Fitting a nanobody to ribonuclease VapC

How does a binder cover an oily surface without burying the charges beside it unpaired? That is the problem posed by a largely helical site on ribonuclease VapC from Halobacteria, where tryptophans, phenylalanines and aliphatic side chains lie among aspartates, glutamates and arginines. Nonpolar groups benefit from leaving water, while charged groups need something in exchange.

The target sequence is: MIFVDSWVWIEFFAADDRWRDAEAVLERIPERGGVVATTVLMEVRYRIGEKFDAERAERVVGTIQRFEELEVVPITADAALTAARLREKYYQRGERELSYADAIHLALAMMTGCETLFSGDPDFEGLDEIETEVI

The starting nanobody is: QVQLQESGGGLVQPGGSLRLSCAASGSSLIVYAAGWYRQTPGNQRELVATIFANGRTEYADSLKGRFTISRENAENTVYLQMNSLKPEDTAIYYCKYILLRRGIKTYDYWGQGTQVTVSS

A model of the two together, with the target as the first chain:
Amino acid sequence: MIFVDSWVWIEFFAADDRWRDAEAVLERIPERGGVVATTVLMEVRYRIGEKFDAERAERVVGTIQRFEELEVVPITADAALTAARLREKYYQRGERELSYADAIHLALAMMTGCETLFSGDPDFEGLDEIETEVI
Amino acid sequence: QVQLQESGGGLVQPGGSLRLSCAASGSSLIVYAAGWYRQTPGNQRELVATIFANGRTEYADSLKGRFTISRENAENTVYLQMNSLKPEDTAIYYCKYILLRRGIKTYDYWGQGTQVTVSS
């Protein structure tokens, strides 16, 4: 299984400059199985709605939720506390500004047993807990 | 079902102009890119111009300045303005769309092609 960070979903659905790279990651989900946190739904809904409109944002969130090979996992207390520990370990102002959402995504990728976390955010580079592929 | 409607080709004298158009129709289309390729017998299709969803454009280097690609807002229609046409521009011009309809995979959709002939 692979964990697919919000950056990939947003880059793809926004049809942004690197949408082909994002698409290549998403195309691995049917073969390998995918995991996202419910916070990915929030981030995608907000960012696509901001860039385009609510109707488009709702359509793309619906696409994520109906994706058969993708598991959308809730944030448990254990995940939140694990995320806090990970952020304590990795956050460094001006160097690695791992957000609360990013820490949650990392925690859930670990707890669900994902082999790789995919993102375009360099804050995910070089983590001890999981293989990351920063595109 | 996606349908592409091409128009604007034909016969023109050297130095003349043509405007190609290509409209995509279908339900729930998200347009990622649209543009044209051209092909002469025995050769691969080559890029002419592409316009991306964010408004960026890409041109074959040799055609920059003579050809202009544009798009109608909210319309799934792309235009290629071809000026200062030369005999070497004679080719079949294929419109191409990159579209997302469902899921997370975009697909290439090709027009049937329209002949542009620049008579020497």
């Amino acid at each position: 299984m692979i964990f697919v960070d919000s950056w990939v979903w947003i880059e793809f659905f926004a049809a942004d400059d690197r949408w082909r790279d994002a698409e290549a990651v998403l195309e691995r989900i049917p073969e390998r199985g995918g995991v996202v946190a419910t916070t990915v739904l929030m981030e995608v809904r907000y960012r696509i709605g901001e860039k385009f409109d609510a109707e488009r944002a709702e359509r793309v969130v619906g696409t994520i939720q109906r994706f058969e090979e993708l598991e959308v996992v809730p944030i448990t207390a254990d995940a939140a506390l694990t995320a806090a520990r990970l952020r304590e370990k990795y956050y460094q102002r001006g160097e690695r500004e791992l957000s609360y959402a990013d820490a949650i995504h990392l925690a859930l990728a670990m707890m669900t047993g994902c082999e790789t976390l995919f993102s375009g955010d360099p804050d995910f580079e070089g983590l001890d807990e999981i293989e990351t592929e920063v595109i | 079902q996606v349908q592409l409607q091409e128009s604007g080709g034909g016969l023109v004298q050297p130095g003349g102009s043509l405007r190609l158009s290509c409209a995509a129709s279908g339900s729930s289309l998200i347009v990622y890119a649209a543009g044209w390729y051209r092909q002469t017998p025995g050769n691969q299709r080559e890029l002419v111009a592409t316009i991306f969803a964010n408004g960026r454009t890409e041109y074959a280097d040799s055609l920059k300045g003579r050809f202009t690609i544009s798009r109608e807002n909210a319309e799934n229609t792309v235009y290629l303005q071809m000026n200062s046409l030369k005999p070497e521009d004679t080719a079949i011009y294929y419109c191409k769309y990159i579209l997302l309809r469902r899921g997370i995979k975009t697909y290439d959709y090709w027009g049937q092609g329209t002949q542009v002939t620049v008579s020497s």

Every structure and effect here comes from a computed assessment of the interface, and none is measured. Residues are numbered sequentially along each chain, without an antibody numbering scheme. Substitutions are always in the binder, whose binding loops are CDR1, CDR2 and CDR3. Each mutant is made from and compared with the incumbent, the best design so far.

Binder Arg56, in CDR2, forms a salt bridge with target Asp17, so what does Arg56→Val do? Predicted affinity is far lower, and the mutant cannot be placed reliably on the target. Valine is short and uncharged, and probably leaves the carboxylate without a partner.

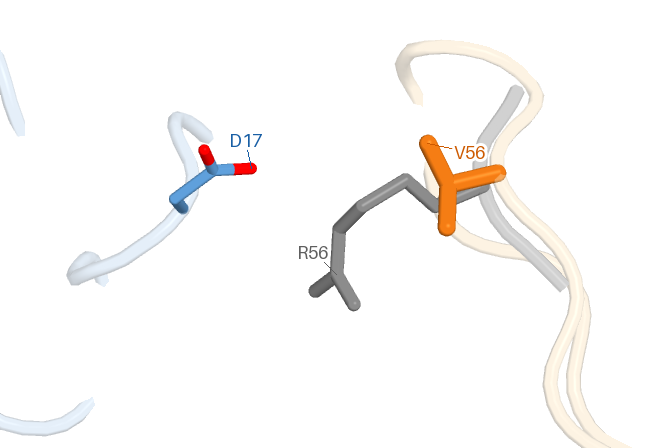
Arg56→Val near target Asp17, with the mutant laid onto the earlier pose, the old side chain gray, the new one orange and the target residue blue. Here and below, any dashes link polar atoms that lie close in one sampled model; the text goes by what most predictions agree on, which may be fewer bonds.

In CDR1, binder Tyr32 lies against target Phe12, Ala15 and Trp19 and hydrogen bonds to the backbone of that phenylalanine. How does Tyr32→Asp fare? It is predicted to impair binding severely, and no dependable arrangement emerges. The likely cost is twofold: a broad packing surface disappears, and a charge arrives among nonpolar groups.

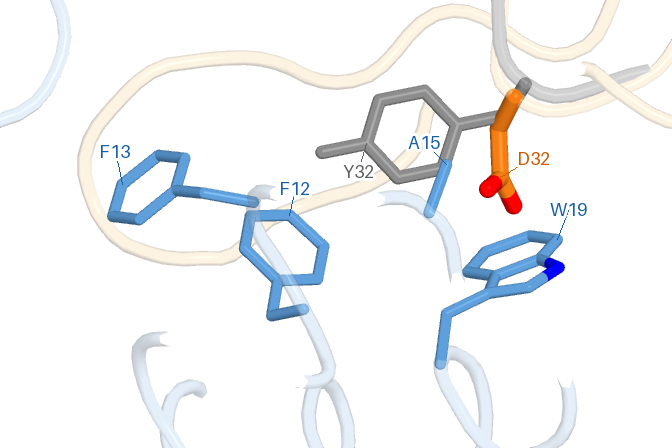
Tyr32→Asp laid onto the earlier pose, with target Phe12, Phe13, Ala15 and Trp19.

What about Thr106→Asn in CDR3, where the threonine rests on target Phe12, Trp19 and Glu23 and hydrogen bonds to the glutamate through both side chain and backbone? Predicted affinity is much lower, with no trustworthy pose. Asparagine can also form hydrogen bonds, but its different geometry and lack of a methyl group may suit this partly aromatic spot poorly.

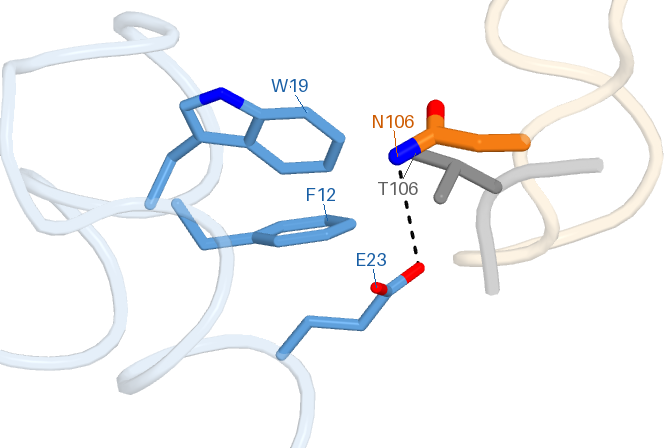
Thr106→Asn beside target Phe12, Trp19 and Glu23.

The binder's Phe52, in CDR2, only grazes target Arg20. Does Phe52→Leu matter? It is predicted to impair binding. Leucine brushes target Ala15 and Trp19, binder Asn54 loses its hydrogen bond to target Asp17, and binder Lys96 comes near the similarly charged target Arg20. The cost may lie in these neighboring shifts.

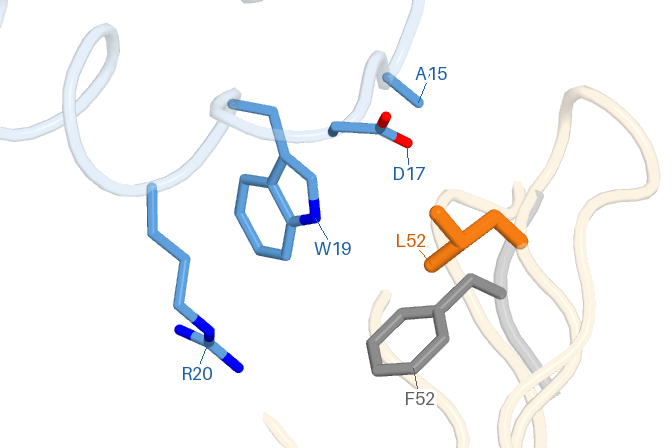
Phe52→Leu with target Ala15, Asp17, Trp19 and Arg20.

Return to binder Thr106, seated on target Phe12 and Trp19 and bonded to target Glu23. What follows from Thr106→Ile? Predicted affinity is far lower, and the complex is too uncertain to read. Isoleucine keeps the branching but adds bulk and lacks the hydroxyl. Taken with asparagine, it suggests that this position needs compactness and a hydrogen bond donor together.

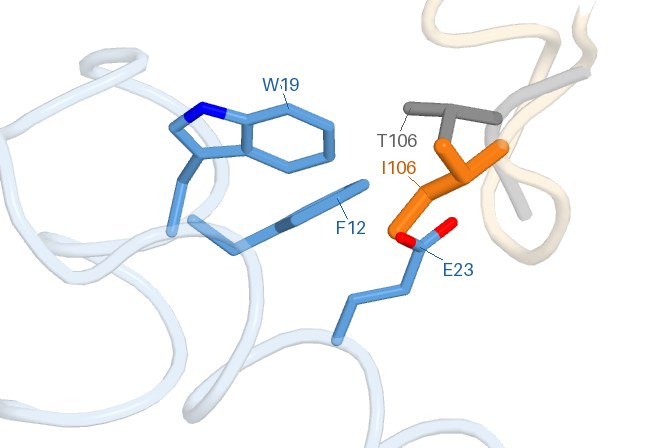
Thr106→Ile laid onto the earlier pose, with target Phe12, Trp19 and Glu23.

Binder Gly103, in CDR3, makes only glancing contact with target Phe13 and Thr63. What happens when Gly103→His gives it a side chain? Predicted affinity is lower. Histidine merely skims target Thr63, binder Thr106 stops packing against target Glu23, and binder Lys96 approaches target Arg20. The ring seems to disturb the loop without finding a useful surface.

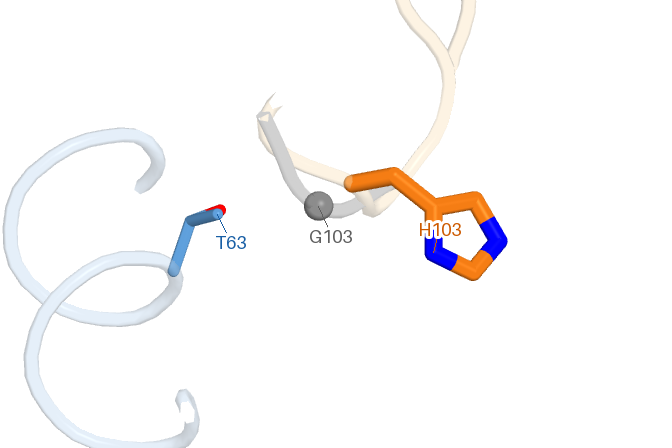
Gly103→His next to target Thr63.

How does the interface respond to Asn54→Trp, at a CDR2 residue that hydrogen bonds to target Asp17? The substitution is predicted to impair binding greatly, leaving no credible placement. A bulky indole is plausibly hard to accommodate beside this acidic target loop.

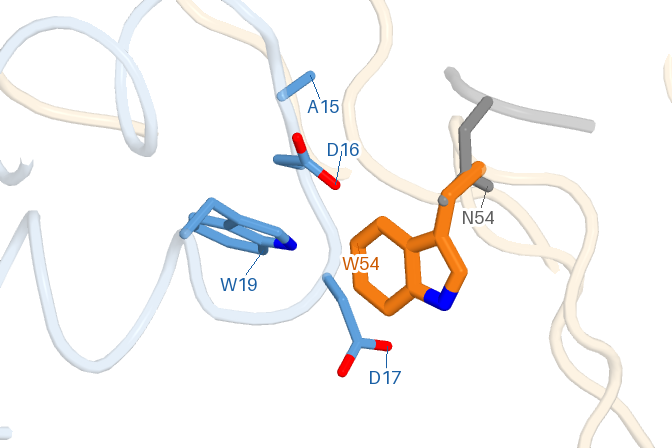
Asn54→Trp with target Ala15, Asp16, Asp17 and Trp19.

Consider Tyr32→Pro, replacing the ring that covers target Phe12, Ala15 and Trp19. Which way does it go? Predicted affinity is far lower, and the binder's position is unresolved. Proline has little reach and constrains the backbone, either of which could keep CDR1 from meeting this patch.

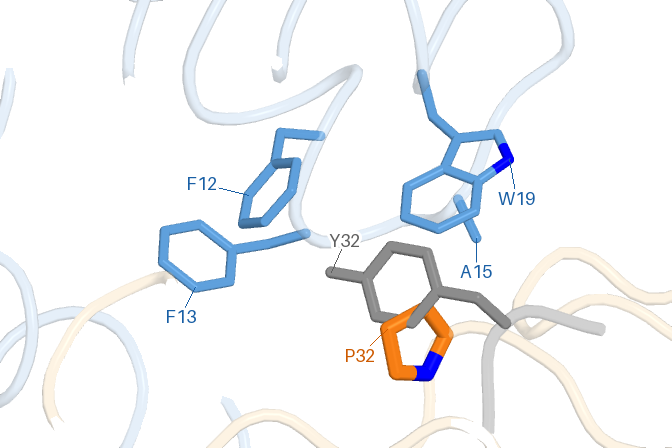
Tyr32→Pro with target Phe12, Phe13, Ala15 and Trp19.

What does Arg56→His do, given the binder arginine's pairing with target Asp17? It is predicted to impair binding. The nanobody adopts a different pose, with the histidine against target Met110 and Glu129. Histidine is shorter than arginine and mostly neutral, so, like valine, it probably cannot supply the charge pair that helps locate the binder.

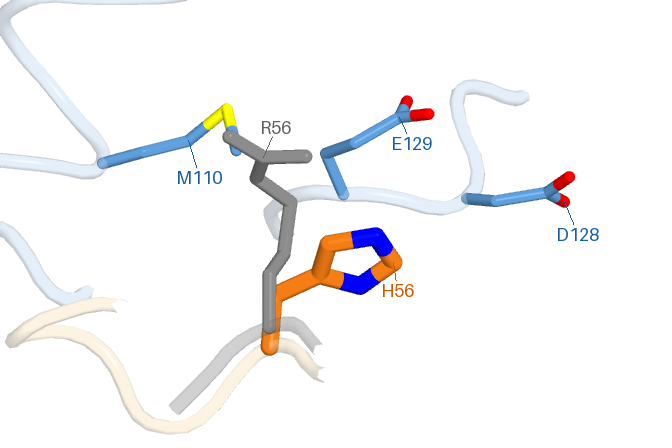
Arg56→His with the old binder laid onto the new pose, near target Met110, Asp128 and Glu129.

Binder Ile104, in CDR3, leans on target Leu26 and Phe67. What would you expect of Ile104→Pro? Predicted affinity is essentially unchanged, and the incumbent stays. Proline keeps both contacts and adds target Trp9 and Phe12. Binder Ile30, Val31 and Ala53 engage target Arg59, Arg56 and Phe52 respectively, while binder Asn54 loses its bond to target Asp17. The gains and losses may cancel, and this nonpolar pocket appears to accept more than one shape.

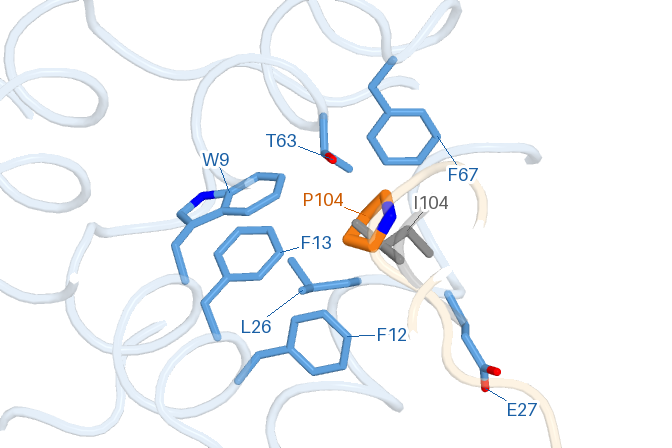
Ile104→Pro among target Trp9, Phe12, Phe13, Leu26, Glu27, Thr63 and Phe67.

Nearby in CDR3, binder Leu100 sits against target Phe12 and Phe13. How does Leu100→Phe compare? Predicted affinity is much lower, and no reliable complex forms in the model. Aromatic neighbors do not guarantee room for another ring, and the larger, flatter side chain may not fit where leucine does.

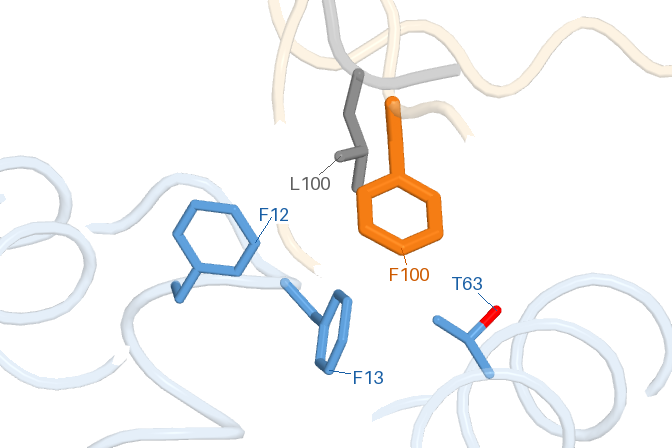
Leu100→Phe beside target Phe12, Phe13 and Thr63.

Suppose binder Tyr32, on target Phe12, Ala15 and Trp19, gives way to an aliphatic residue. What comes of Tyr32→Val? It is predicted to impair binding sharply, with no settled pose. Being nonpolar is apparently insufficient, perhaps because valine is too short to span the patch.

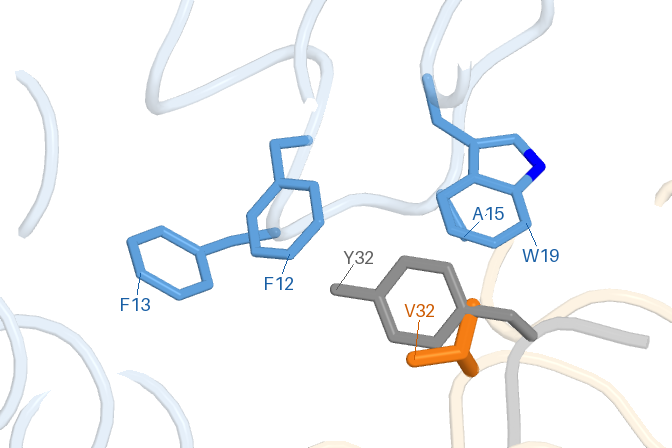
Tyr32→Val with target Phe12, Phe13, Ala15 and Trp19.

Binder Lys105, in CDR3, makes a salt bridge with target Glu27. What is the effect of Lys105→Ser? Predicted affinity is lower. Serine scarcely reaches target Glu23 and Glu27. Binder Ile30 gains contact with target Arg59, but binder Lys96 moves close to target Arg20. Removing a positive charge beside an acidic helix face is a likely cause.

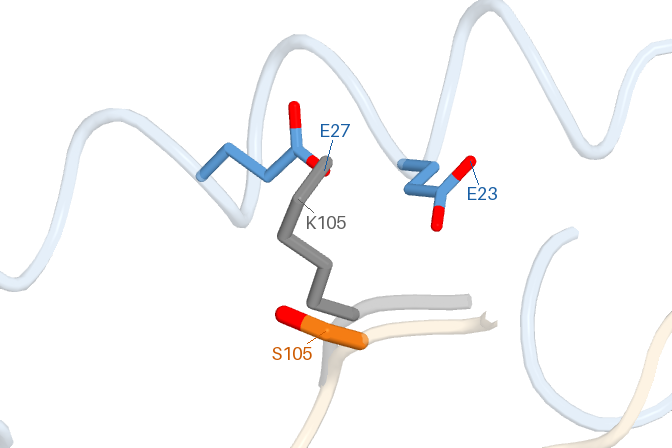
Lys105→Ser near target Glu23 and Glu27.

And Lys105→Thr, which puts a branched side chain in place of that same partner of target Glu27? This too is predicted to impair binding. Threonine just brushes target Glu23. Binder Ala53 and Arg56 gain packing against target Phe52 and Asp17 respectively, while binder Asn54 loses its hydrogen bond to that aspartate. Neither small hydroxyl residue seems to replace lysine's reach and charge.

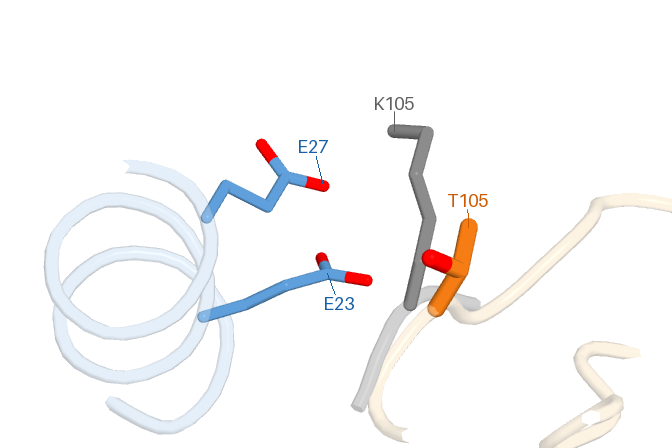
Lys105→Thr near target Glu23 and Glu27.

What happens with Tyr32→Met, where a flexible thioether replaces the ring that touches target Phe12, Ala15 and Trp19 and bonds to the target backbone? Predicted affinity is higher, and this mutant becomes the incumbent. Methionine keeps the packing without the hydrogen bond. Binder Ile30 and Ala53 now meet target Arg59 and Phe52 respectively, and the backbone of binder Val31 bonds to target Arg56.

There are losses too: the bond from binder Asn54 to target Asp17, the bridge from binder Lys105 to target Glu27, and the backbone bond from binder Thr106 to target Glu23. Set beside aspartate, proline and valine, methionine suggests that position 32 needs nonpolar reach, and its flexibility may let neighboring residues settle closer.

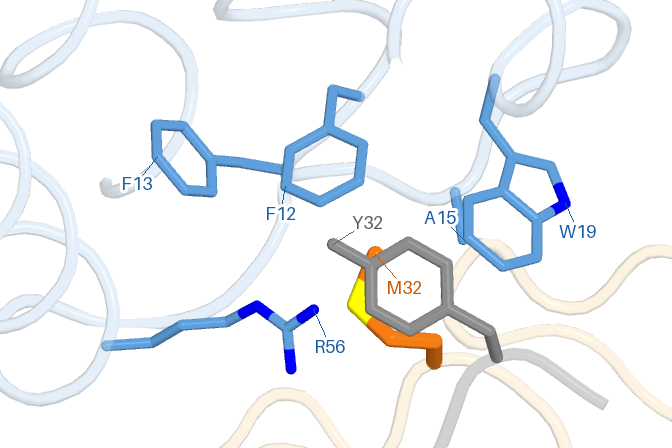
Tyr32→Met with target Phe12, Phe13, Ala15, Trp19 and Arg56.

With Met32 carried forward, binder Ile104 touches target Phe12, Leu26, Glu27 and Phe67. What does Ile104→Phe bring? It is predicted to improve binding, and the incumbent now carries both substitutions. The ring contacts target Trp9, Phe13, Leu26, Ile29, Thr63, Ile64, Phe67 and Leu70, probably filling the pocket between the helices more completely. Binder Thr106 regains its backbone bond to target Glu23, binder Asn54 bonds to the backbone of target Ala15, and a backbone bond to target Arg59 passes from binder Ser28 to binder Leu29.

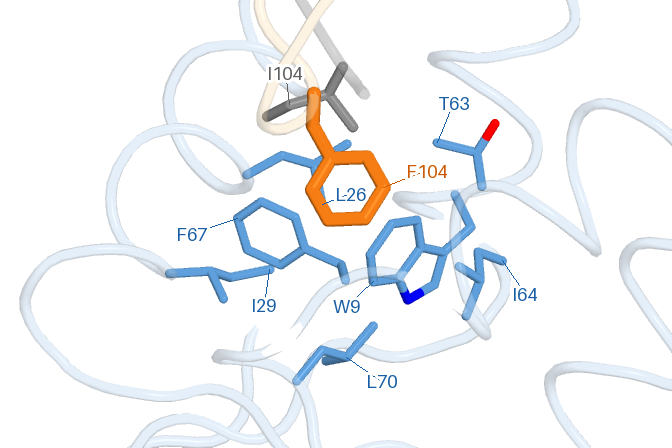
Ile104→Phe among target Trp9, Leu26, Ile29, Thr63, Ile64, Phe67 and Leu70.

In this incumbent, the binder's Phe52 rests on target Trp19. How does Phe52→Met turn out? Predicted affinity holds about level, so the substitution is not kept. Methionine lies against the same tryptophan and presumably offers a comparable nonpolar surface.

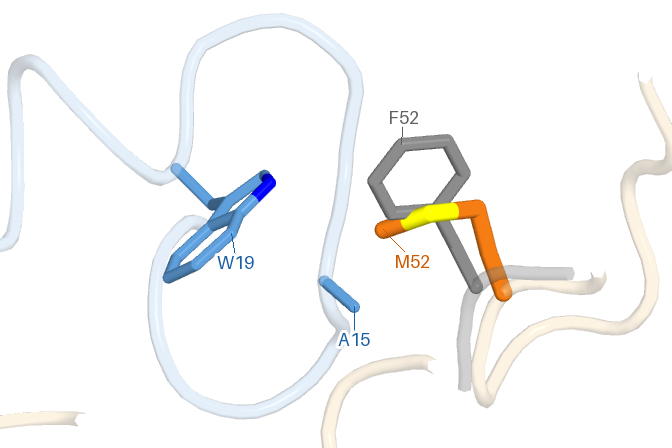
Phe52→Met beside target Ala15 and Trp19.

What of Phe52→Pro, at that same contact with target Trp19? Here predicted affinity is lower. Proline loses the tryptophan and only grazes target Ala15. As with leucine in the earlier background, insufficient reach may be responsible, and proline could also strain the backbone.

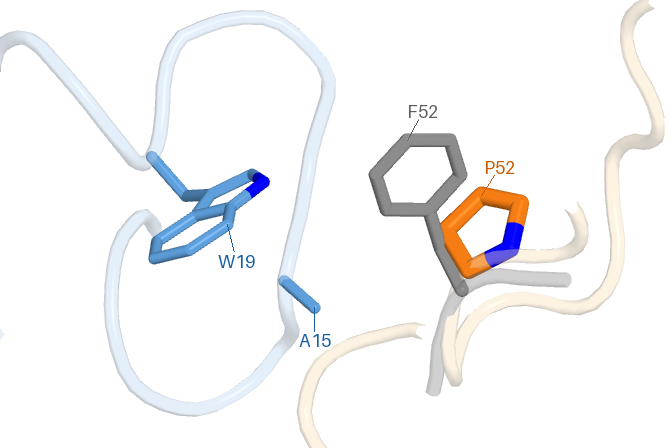
Phe52→Pro beside target Ala15 and Trp19.

The best design overall is Tyr32→Met + Ile104→Phe. Its predicted affinity is far higher than that of the starting nanobody, although confidence in the modelled interface is only moderate.

Its sequence is: QVQLQESGGGLVQPGGSLRLSCAASGSSLIVMAAGWYRQTPGNQRELVATIFANGRTEYADSLKGRFTISRENAENTVYLQMNSLKPEDTAIYYCKYILLRRGFKTYDYWGQGTQVTVSS

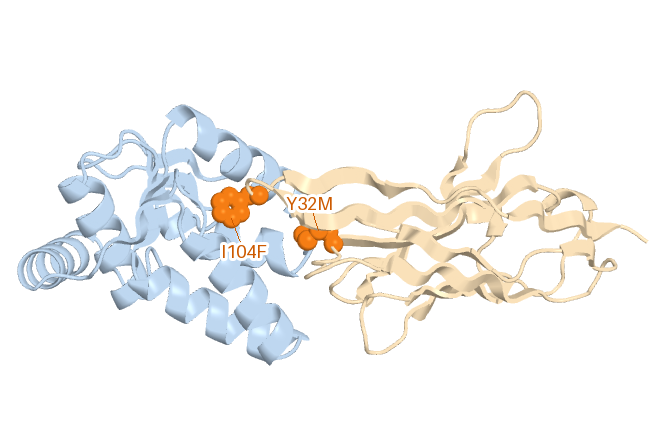
The whole final complex, with the target pale blue, the binder pale orange, and the side chains from Tyr32→Met + Ile104→Phe as orange spheres.

So what does this target want from a binder? The predictions favor a nonpolar center with carefully matched shapes. Binder position 104 does best with an aromatic ring in the pocket lined by target Trp9, Leu26 and Phe67, and position 32 with a long, flexible, nonpolar chain across target Phe12, Ala15 and Trp19. Leucine suits binder position 100, while phenylalanine or methionine at binder position 52 joins binder Ile98 against target Trp19.

Around that center, the predictions favor specific polar partners: binder Arg56 for target Asp17, binder Thr106 for target Glu23 and Arg20, and a small polar residue such as binder Asn54 beside target Ala15 and Asp16. Glycine is preferred to histidine at binder position 103, and lysine to serine or threonine at 105, although both were tested only in the starting design and the lysine's salt bridge is absent from the final model. In the binder, they argue against short or charged residues at 32, leucine or proline at 52, bulky rings at 54 and 100, loss of the charge at 56, and trading the compact hydroxyl side chain at 106 for an amide or a larger hydrocarbon.